Client: The target is a nucleotidyltransferase domain-containing protein from Flavobacterium sp.

Target sequence: MYTIKKLHTHIQNFLSELEVNNFVISRVVLFGSYAKGGVHENSDIDLAIWLKNYTDQQQDFLSKISAKFYPINAKFYDANETEEEDPFVGIIEQTGKELPIENIKKTTLWT

Starting minibinder: NRRRQIRRLRRRLRKARFDYNQYSYQRELVLEKMREEGATGALLAILERIERKMRNLREKIERTERELAALMNQ

Predicted starting complex, target first:
């Protein structure tokens, strides 16, 4: 179970790793138990991430990066396309908390 | 309609396979850490959790594949 400070630091480290690997992050939403409450010791950190330079060919690479940041469970979306028939995106937007992108850049200044 | 349902199942399958892959890479990293530090209680608990998630995802993938095959054969 992550405290608020550890949660933010761990998320910031993950997002910085994506940027180091040349992914351009457009939007990040924290959802699931850390956004809604009901966090327990084994809870995932659920993140939805929109990338400006998303391609399907990079899915395996994104999985490898994400795996380094247990217990983050990341979902990636193309910022240039609407996922109109994916009802899960609607649920994420209704129940999630959007994280400010500027905080990602502050994290790179602290490391 | 049938075409919309096929698209929904294919999307569900793609996302479940991505999640499975993510946990599979996590499993490899946990096993590597166990070789370096030993099979501590904490690492064994993490491994058990990951393997449970992978089993649940495999069942979801197989179920989705069967549903998709059934629709495509009609």
């Amino acid at each position: 179970m992550y405290t608020i400070k550890k949660l933010h630091t761990h998320i910031q480290n993950f997002l910085s790793e994506l940027e180091v690997n040349n992914f351009v992050i457009s939007r990040v939403v924290l959802f699931g138990s850390y956004a809604k409450g009901g966090v327990h010791e084994n809870s995932d950190i659920d993140l939805a991430i929109w990338l400006k330079n998303y391609t399907d060919q990079q899915q395996d690479f994104l999985s490898k990066i994400s795996a380094k940041f247990y217990p983050i469970n990341a979902k990636f979306y193309d910022a240039n396309e609407t996922e109109e028939e994916d009802p899960f995106v609607g649920i994420i937007e209704q129940t999630g908390k959007e994280l400010p992108i500027e905080n990602i850049k502050k994290t790179t200044l602290w490391t | 309609n049938r075409r919309r349902q096929i698209r929904r199942l294919r999307r569900r399958l793609r996302k479940a396979r991505f999640d499975y892959n993510q946990y599979s890479y996590q499993r490899e990293l946990v096993l590597e850490k166990m070789r370096e530090e030993g099979a501590t209680g904490a690492l064994l608990a993490i491994l058990e959790r990951i393997e449970r998630k992978m089993r649940n995802l495999r069942e979801k993938i197989e179920r989705t594949e069967r549903e998709l095959a059934a629709l495509m054969n009609q």

Consultant: All structures and binding effects here come from computational prediction, not laboratory measurement.

Client: Tell me what N21A in the binder does to affinity for the target.

Consultant: It leaves predicted affinity about unchanged. N21, on the binder's first helix, only grazes target D60 and S63, and alanine still brushes S63, so there seems little to lose. The starting design remains the incumbent.

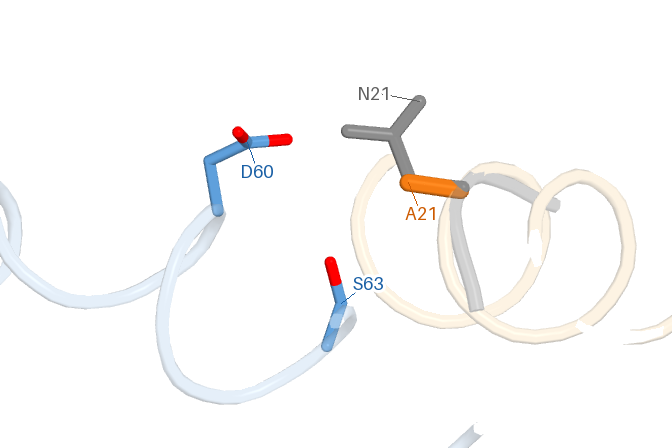
N21A beside target D60 and S63, with the old side chain gray, the new one orange and target residues blue. Throughout, dashed lines are the polar contacts of just the one model drawn; the text counts only contacts that most of the models share.

Client: Is R14K+R49K deleterious to binding?

Consultant: No, it is predicted to be highly advantageous, and this candidate becomes the incumbent. On the first helix, R14 hardly reaches target Q59, whereas K14 packs against it and forms a salt bridge with target D56. On the second, K49 keeps arginine's contacts with target N42 and D44, adding packing and a hydrogen bond to target Y70. Lysine may fit these sites better while preserving the charge, but neither replacement can be credited alone.

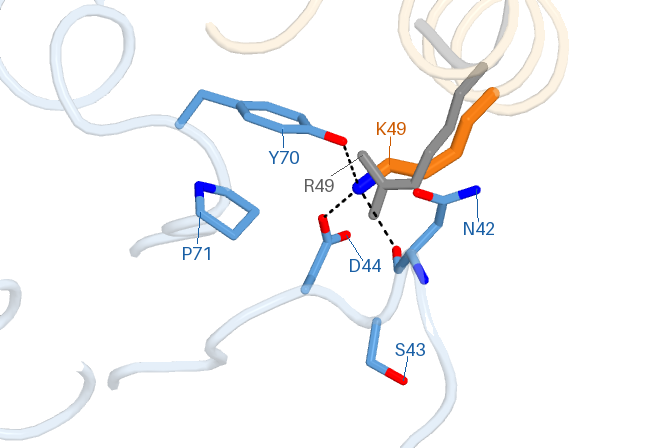
R49K with target N42, S43, D44, Y70 and P71.

Client: Is the K49Y variant worse at binding than the incumbent?

Consultant: Yes, far worse in the prediction. Tyrosine still hydrogen-bonds to target D44 and the backbone of N42, but the salt bridge and the contacts with target Y70 disappear. A neutral ring is probably a poor substitute for a flexible, positive side chain beside that aspartate.

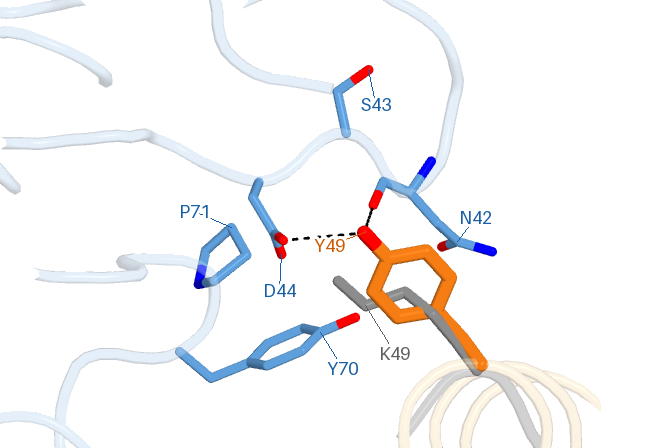
K49Y with target N42, S43, D44, Y70 and P71.

Client: Statement: I46L would impair recognition of the target. True?

Consultant: True, predicted recognition is severely impaired. Either side chain packs from the second helix against target Y70, so the local contacts don't explain it. Elsewhere, binder Q22 loses its hydrogen bonds to target S66 and N73, which may reflect a shift in how the binder sits.

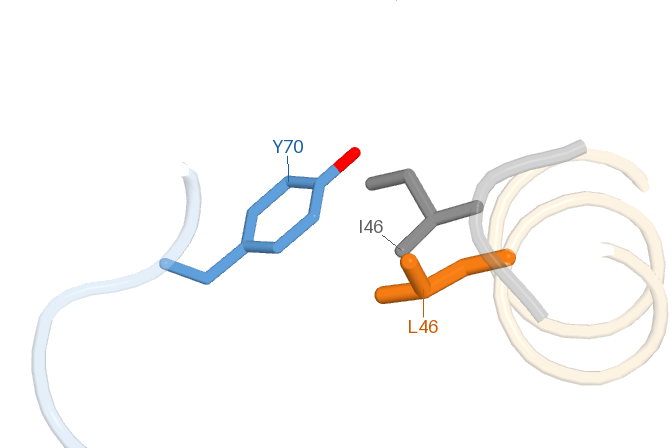
I46L beside target Y70.

Client: Up, down, or flat: binding after F18H+S24A?

Consultant: Sharply down, as modelled. F18, on the first helix, lies against target Q59, L62, S63 and F76, while the smaller, more polar histidine keeps only Q59. Binder position 24 has no steady contact either way. Lost hydrophobic packing is the likely cause, although the pair doesn't isolate it.

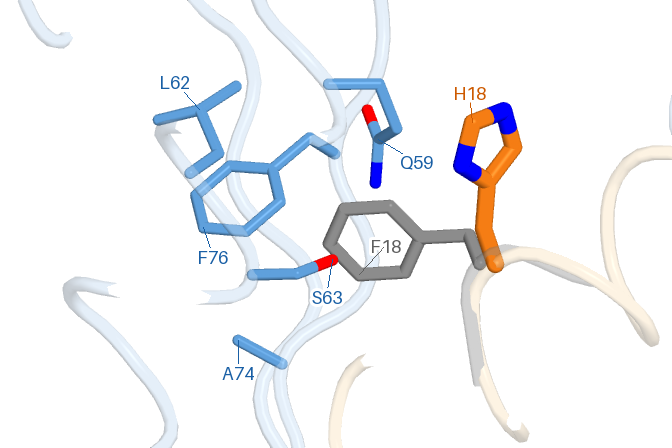
F18H with target Q59, L62, S63, A74 and F76.

Client: What is your best estimate: does Y25G+I46L strengthen, weaken or preserve binding?

Consultant: It weakens it greatly, by this estimate. Binder Y25 hydrogen-bonds to target D60 and lies along D60, S63 and K64 on a target helix. Glycine gives all that up, only skimming target A67, and tends to destabilize helices. L46 still meets target Y70, but that replacement already does badly alone, so glycine's share is uncertain.

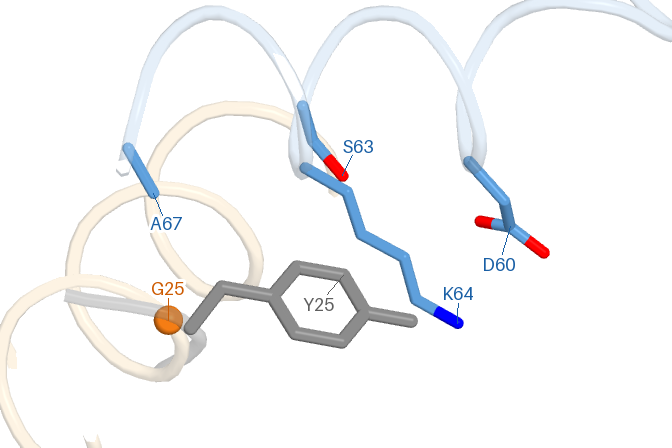
Y25G with target D60, S63, K64 and A67.

Client: Tell me what Q26D does to affinity.

Consultant: It lowers predicted affinity drastically. In the incumbent, Q26 on the first helix packs against target A67 and hydrogen-bonds to the backbone of target I72. The variant yields no reliable bound structure, so its contacts are unknown. Plausibly, aspartate is too short, and its charge is unwelcome near backbone oxygens.

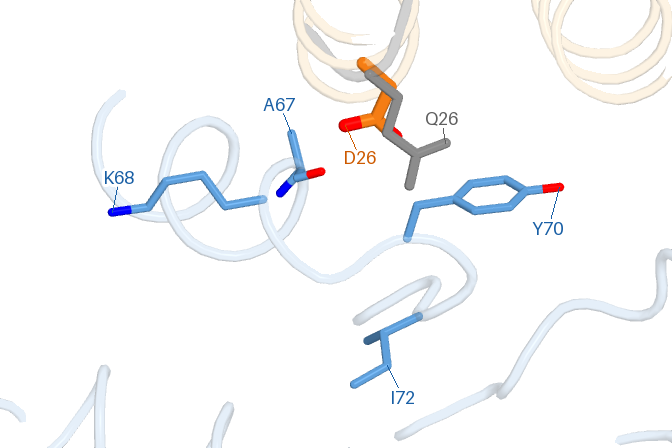
Q26D laid onto the earlier design's pose, with target A67, K68, Y70 and I72.

Client: Is R11Q+K53S deleterious to binding?

Consultant: Yes, it is predicted to be deleterious. Binder R11 packs against target E85 and D86 and forms a salt bridge with E85, while binder K53 just grazes target D44. Neither new residue holds a steady contact. Removing positive charge opposite acidic loops probably hurts, with R11 having more to lose, though the effects aren't separated.

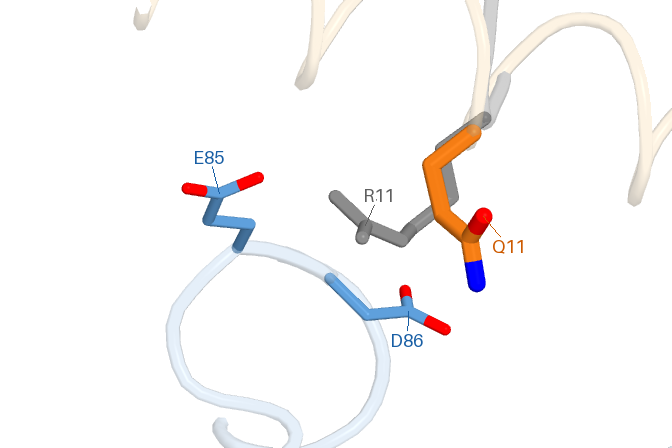
R11Q with target E85 and D86.

Client: Is the F18M variant worse at binding than the incumbent?

Consultant: Yes, it is computed to be worse. Methionine retains target Q59 and F76 but loses L62 and S63, and binder Q22 again loses its hydrogen bonds to target S66 and N73. Hydrophobicity alone seems insufficient here: phenylalanine's broad ring covers more of the patch.

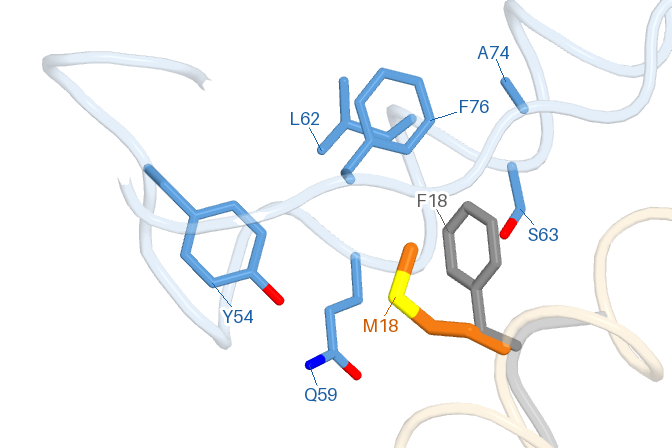
F18M with target Y54, Q59, L62, S63, A74 and F76.

Client: Statement: F18H+Y25E would impair recognition. True?

Consultant: True, recognition is expected to suffer badly. No trustworthy complex emerges, so I can't describe new contacts. The candidate removes both the ring against target L62 and F76 and the ring along target D60, S63 and K64. Glutamate might also repel D60, but that is inference.

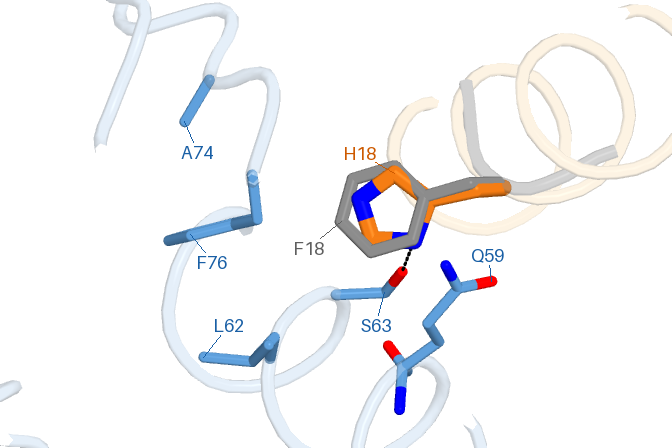
F18H with target Q59, L62, S63, A74 and F76.

Client: Up, down, or flat: binding after K49V?

Consultant: Far down, in the prediction. Valine only packs against target N42, giving up lysine's hydrogen bonds and its salt bridge to target D44. Binder I50 picks up target Y70 and binder K53 pairs with D44, yet that doesn't compensate. Together with the tyrosine result, this suggests position 49 needs both reach and positive charge.

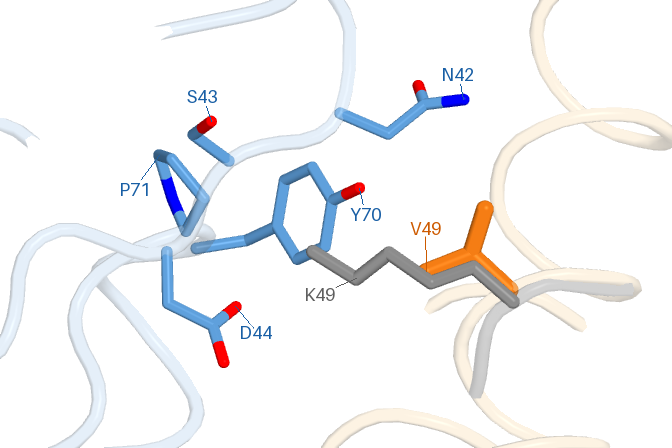
K49V with target N42, S43, D44, Y70 and P71.

Client: Could you estimate whether K14E+K15H strengthens, weakens or preserves binding?

Consultant: It strengthens it, by this estimate, and the candidate becomes the incumbent. Binder K15 packs only against target Y77, whereas H15 nestles among Y77, D86, P87 and F88 and hydrogen-bonds to D86. E14 hydrogen-bonds to target Q59 but trades the D56 salt bridge for a close like charge. Binder R4 and R7 also engage target E85. A compact polar ring seems suited to this mixed aromatic and acidic site, though neither replacement appears alone.

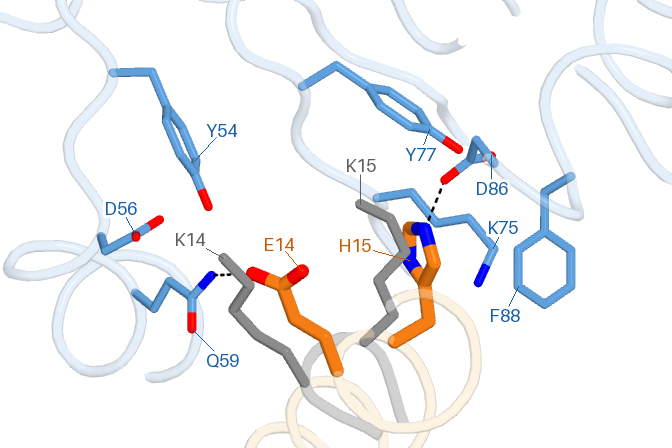
K14E+K15H with target Y54, D56, Q59, K75, Y77, D86 and F88.

Client: Tell me what R8H does to affinity.

Consultant: It lowers predicted affinity. R8, early in the first helix, has a salt bridge with target E85. Histidine instead hydrogen-bonds to that residue's backbone and touches target P87, while binder R4 and R7 let go of E85. This acidic loop appears to prefer a long, reliably charged partner.

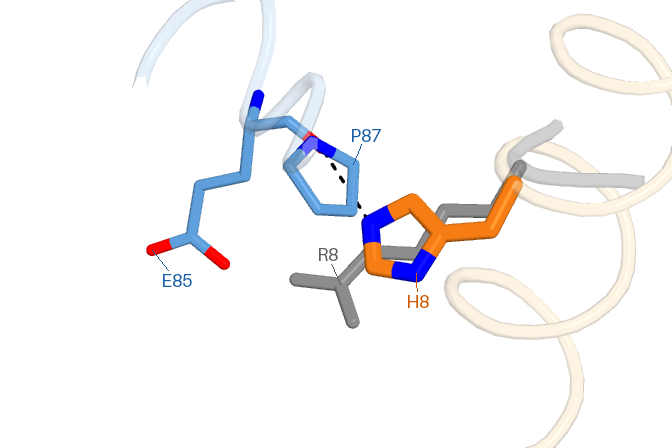
R8H with target E85 and P87.

Client: Is Q22M deleterious to binding?

Consultant: No, it is predicted to be advantageous, and we carry it into the incumbent. Q22, on the first helix, touches target S66 and hydrogen-bonds to N73 and the backbone of A74. Methionine abandons those bonds and packs along target S63, S66 and A67. Nearby, the backbone of binder F18 gains a hydrogen bond to S63, and binder Y23 gains one to N73, while some other polar contacts lapse. A flexible nonpolar chain may cover these small residues well enough to outweigh the losses.

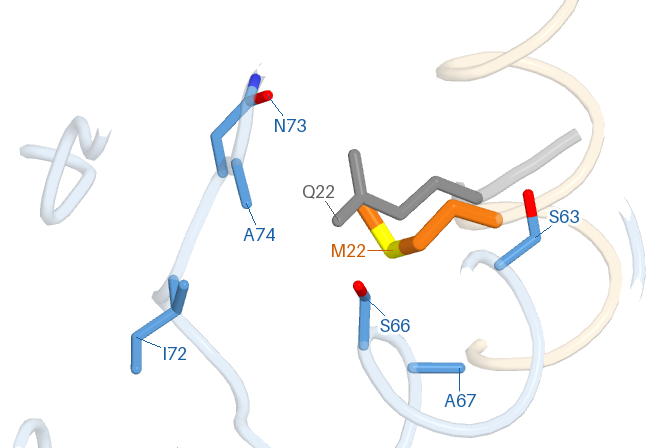
Q22M with target S63, S66, A67, I72, N73 and A74.

Client: Is the I46P variant worse at binding than the incumbent?

Consultant: No, it is about equivalent in the prediction, and the incumbent stays. Proline packs against target Y70 as isoleucine does, though binder R7 loses its salt bridge to target E84. Proline usually disrupts helices, and the contacts don't reveal why it is tolerated where leucine, in an earlier design, is not.

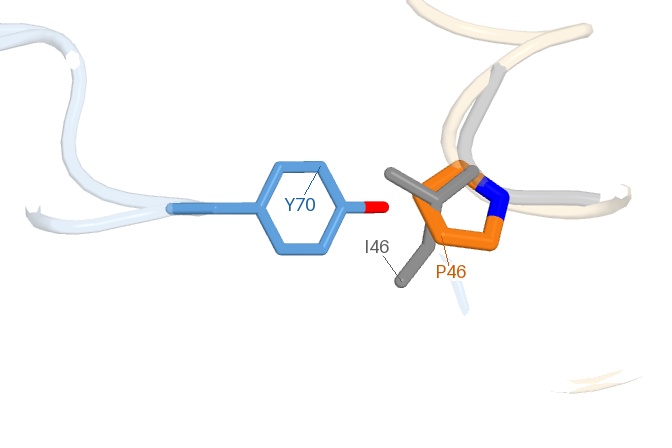
I46P beside target Y70.

Client: Statement: H15W+Q26L would impair recognition. True?

Consultant: True, modelled recognition is greatly impaired. Tryptophan keeps target K75, Y77 and F88 but loses P87 and the hydrogen bond to D86. Leucine keeps target Y70 but loses A67, whose backbone binder Q26 hydrogen-bonds to in the incumbent. Both replacements sacrifice a polar contact for a more hydrophobic side chain, and either could be responsible.

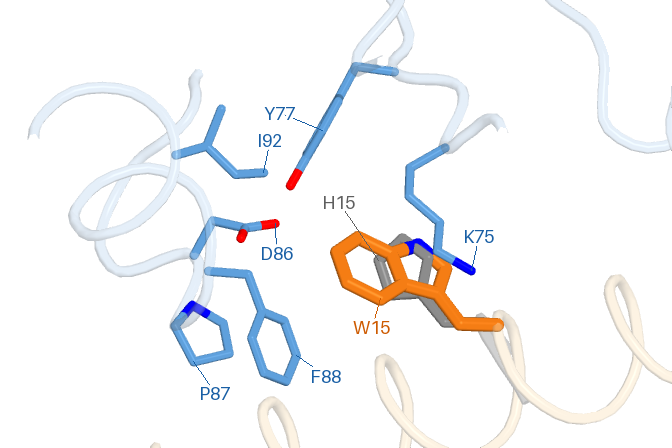
H15W with target K75, Y77, D86, P87, F88 and I92.

Client: Up, down, or flat: binding after R8T+M22I?

Consultant: Steeply down, as computed. Binder R8 packs against target E85 and P87, while threonine scarcely reaches E85. I22 touches the same target S63, S66 and A67 as methionine, but binder F18's backbone bond to S63 disappears. Losing arginine fits the R8H result, and isoleucine's branching may also alter the fit; the blame can't be divided.

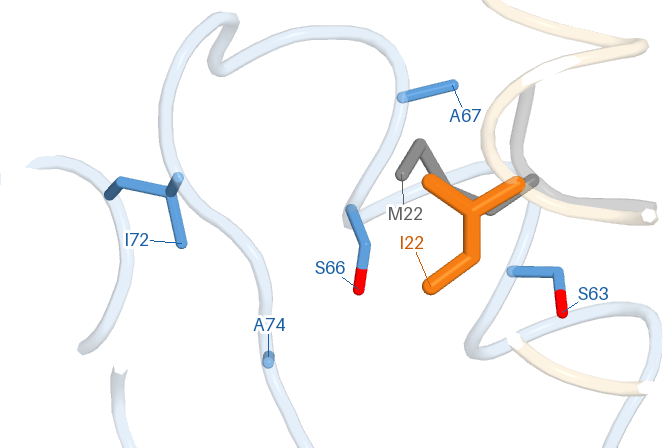
M22I with target S63, S66, A67, I72 and A74.

Client: Which design comes out best overall?

Consultant: The incumbent, which differs from the start by R14E+K15H+Q22M+R49K, with position 14 passing through lysine. It is predicted to bind far better than the starting design, and its modelled interface is confident.

Final sequence: NRRRQIRRLRRRLEHARFDYNMYSYQRELVLEKMREEGATGALLAILEKIERKMRNLREKIERTERELAALMNQ

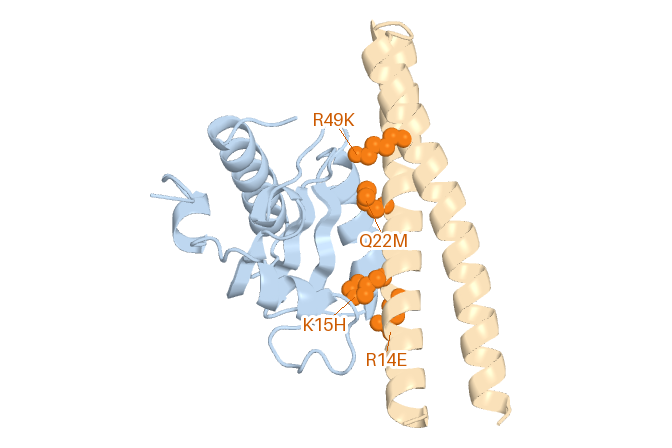
The whole final complex, with the target pale blue, the binder pale orange and side chains that differ from the start as orange spheres.

Client: What does this target want from a binder?

Consultant: The predictions favor a first helix with a nonpolar center: phenylalanine at 18 against target L62 and F76, and methionine at 22 along target S63, S66 and A67. Beside these, they favor keeping binder Y25 at target D60 and K64, and binder Q26 as a neutral hydrogen-bonding partner for the target backbone.

Toward the acidic loop at target E84 to D86, the favored design presents arginines at 4, 7, 8 and 11, with histidine at 15 between target D86, Y77 and F88. On the second helix, it has lysine at 49 spanning target N42, D44 and Y70, with binder I46 also on Y70. Binder position 21 tolerates alanine, and 46 tolerates proline. Support for H15, Y25 and R11 comes from paired replacements and is less certain, as is the best charge at 14.

The predictions argue against histidine or methionine at 18, aspartate at 26, leucine at 46, tyrosine or valine at 49, and stripping positive charge from the positions facing the target's acidic loops.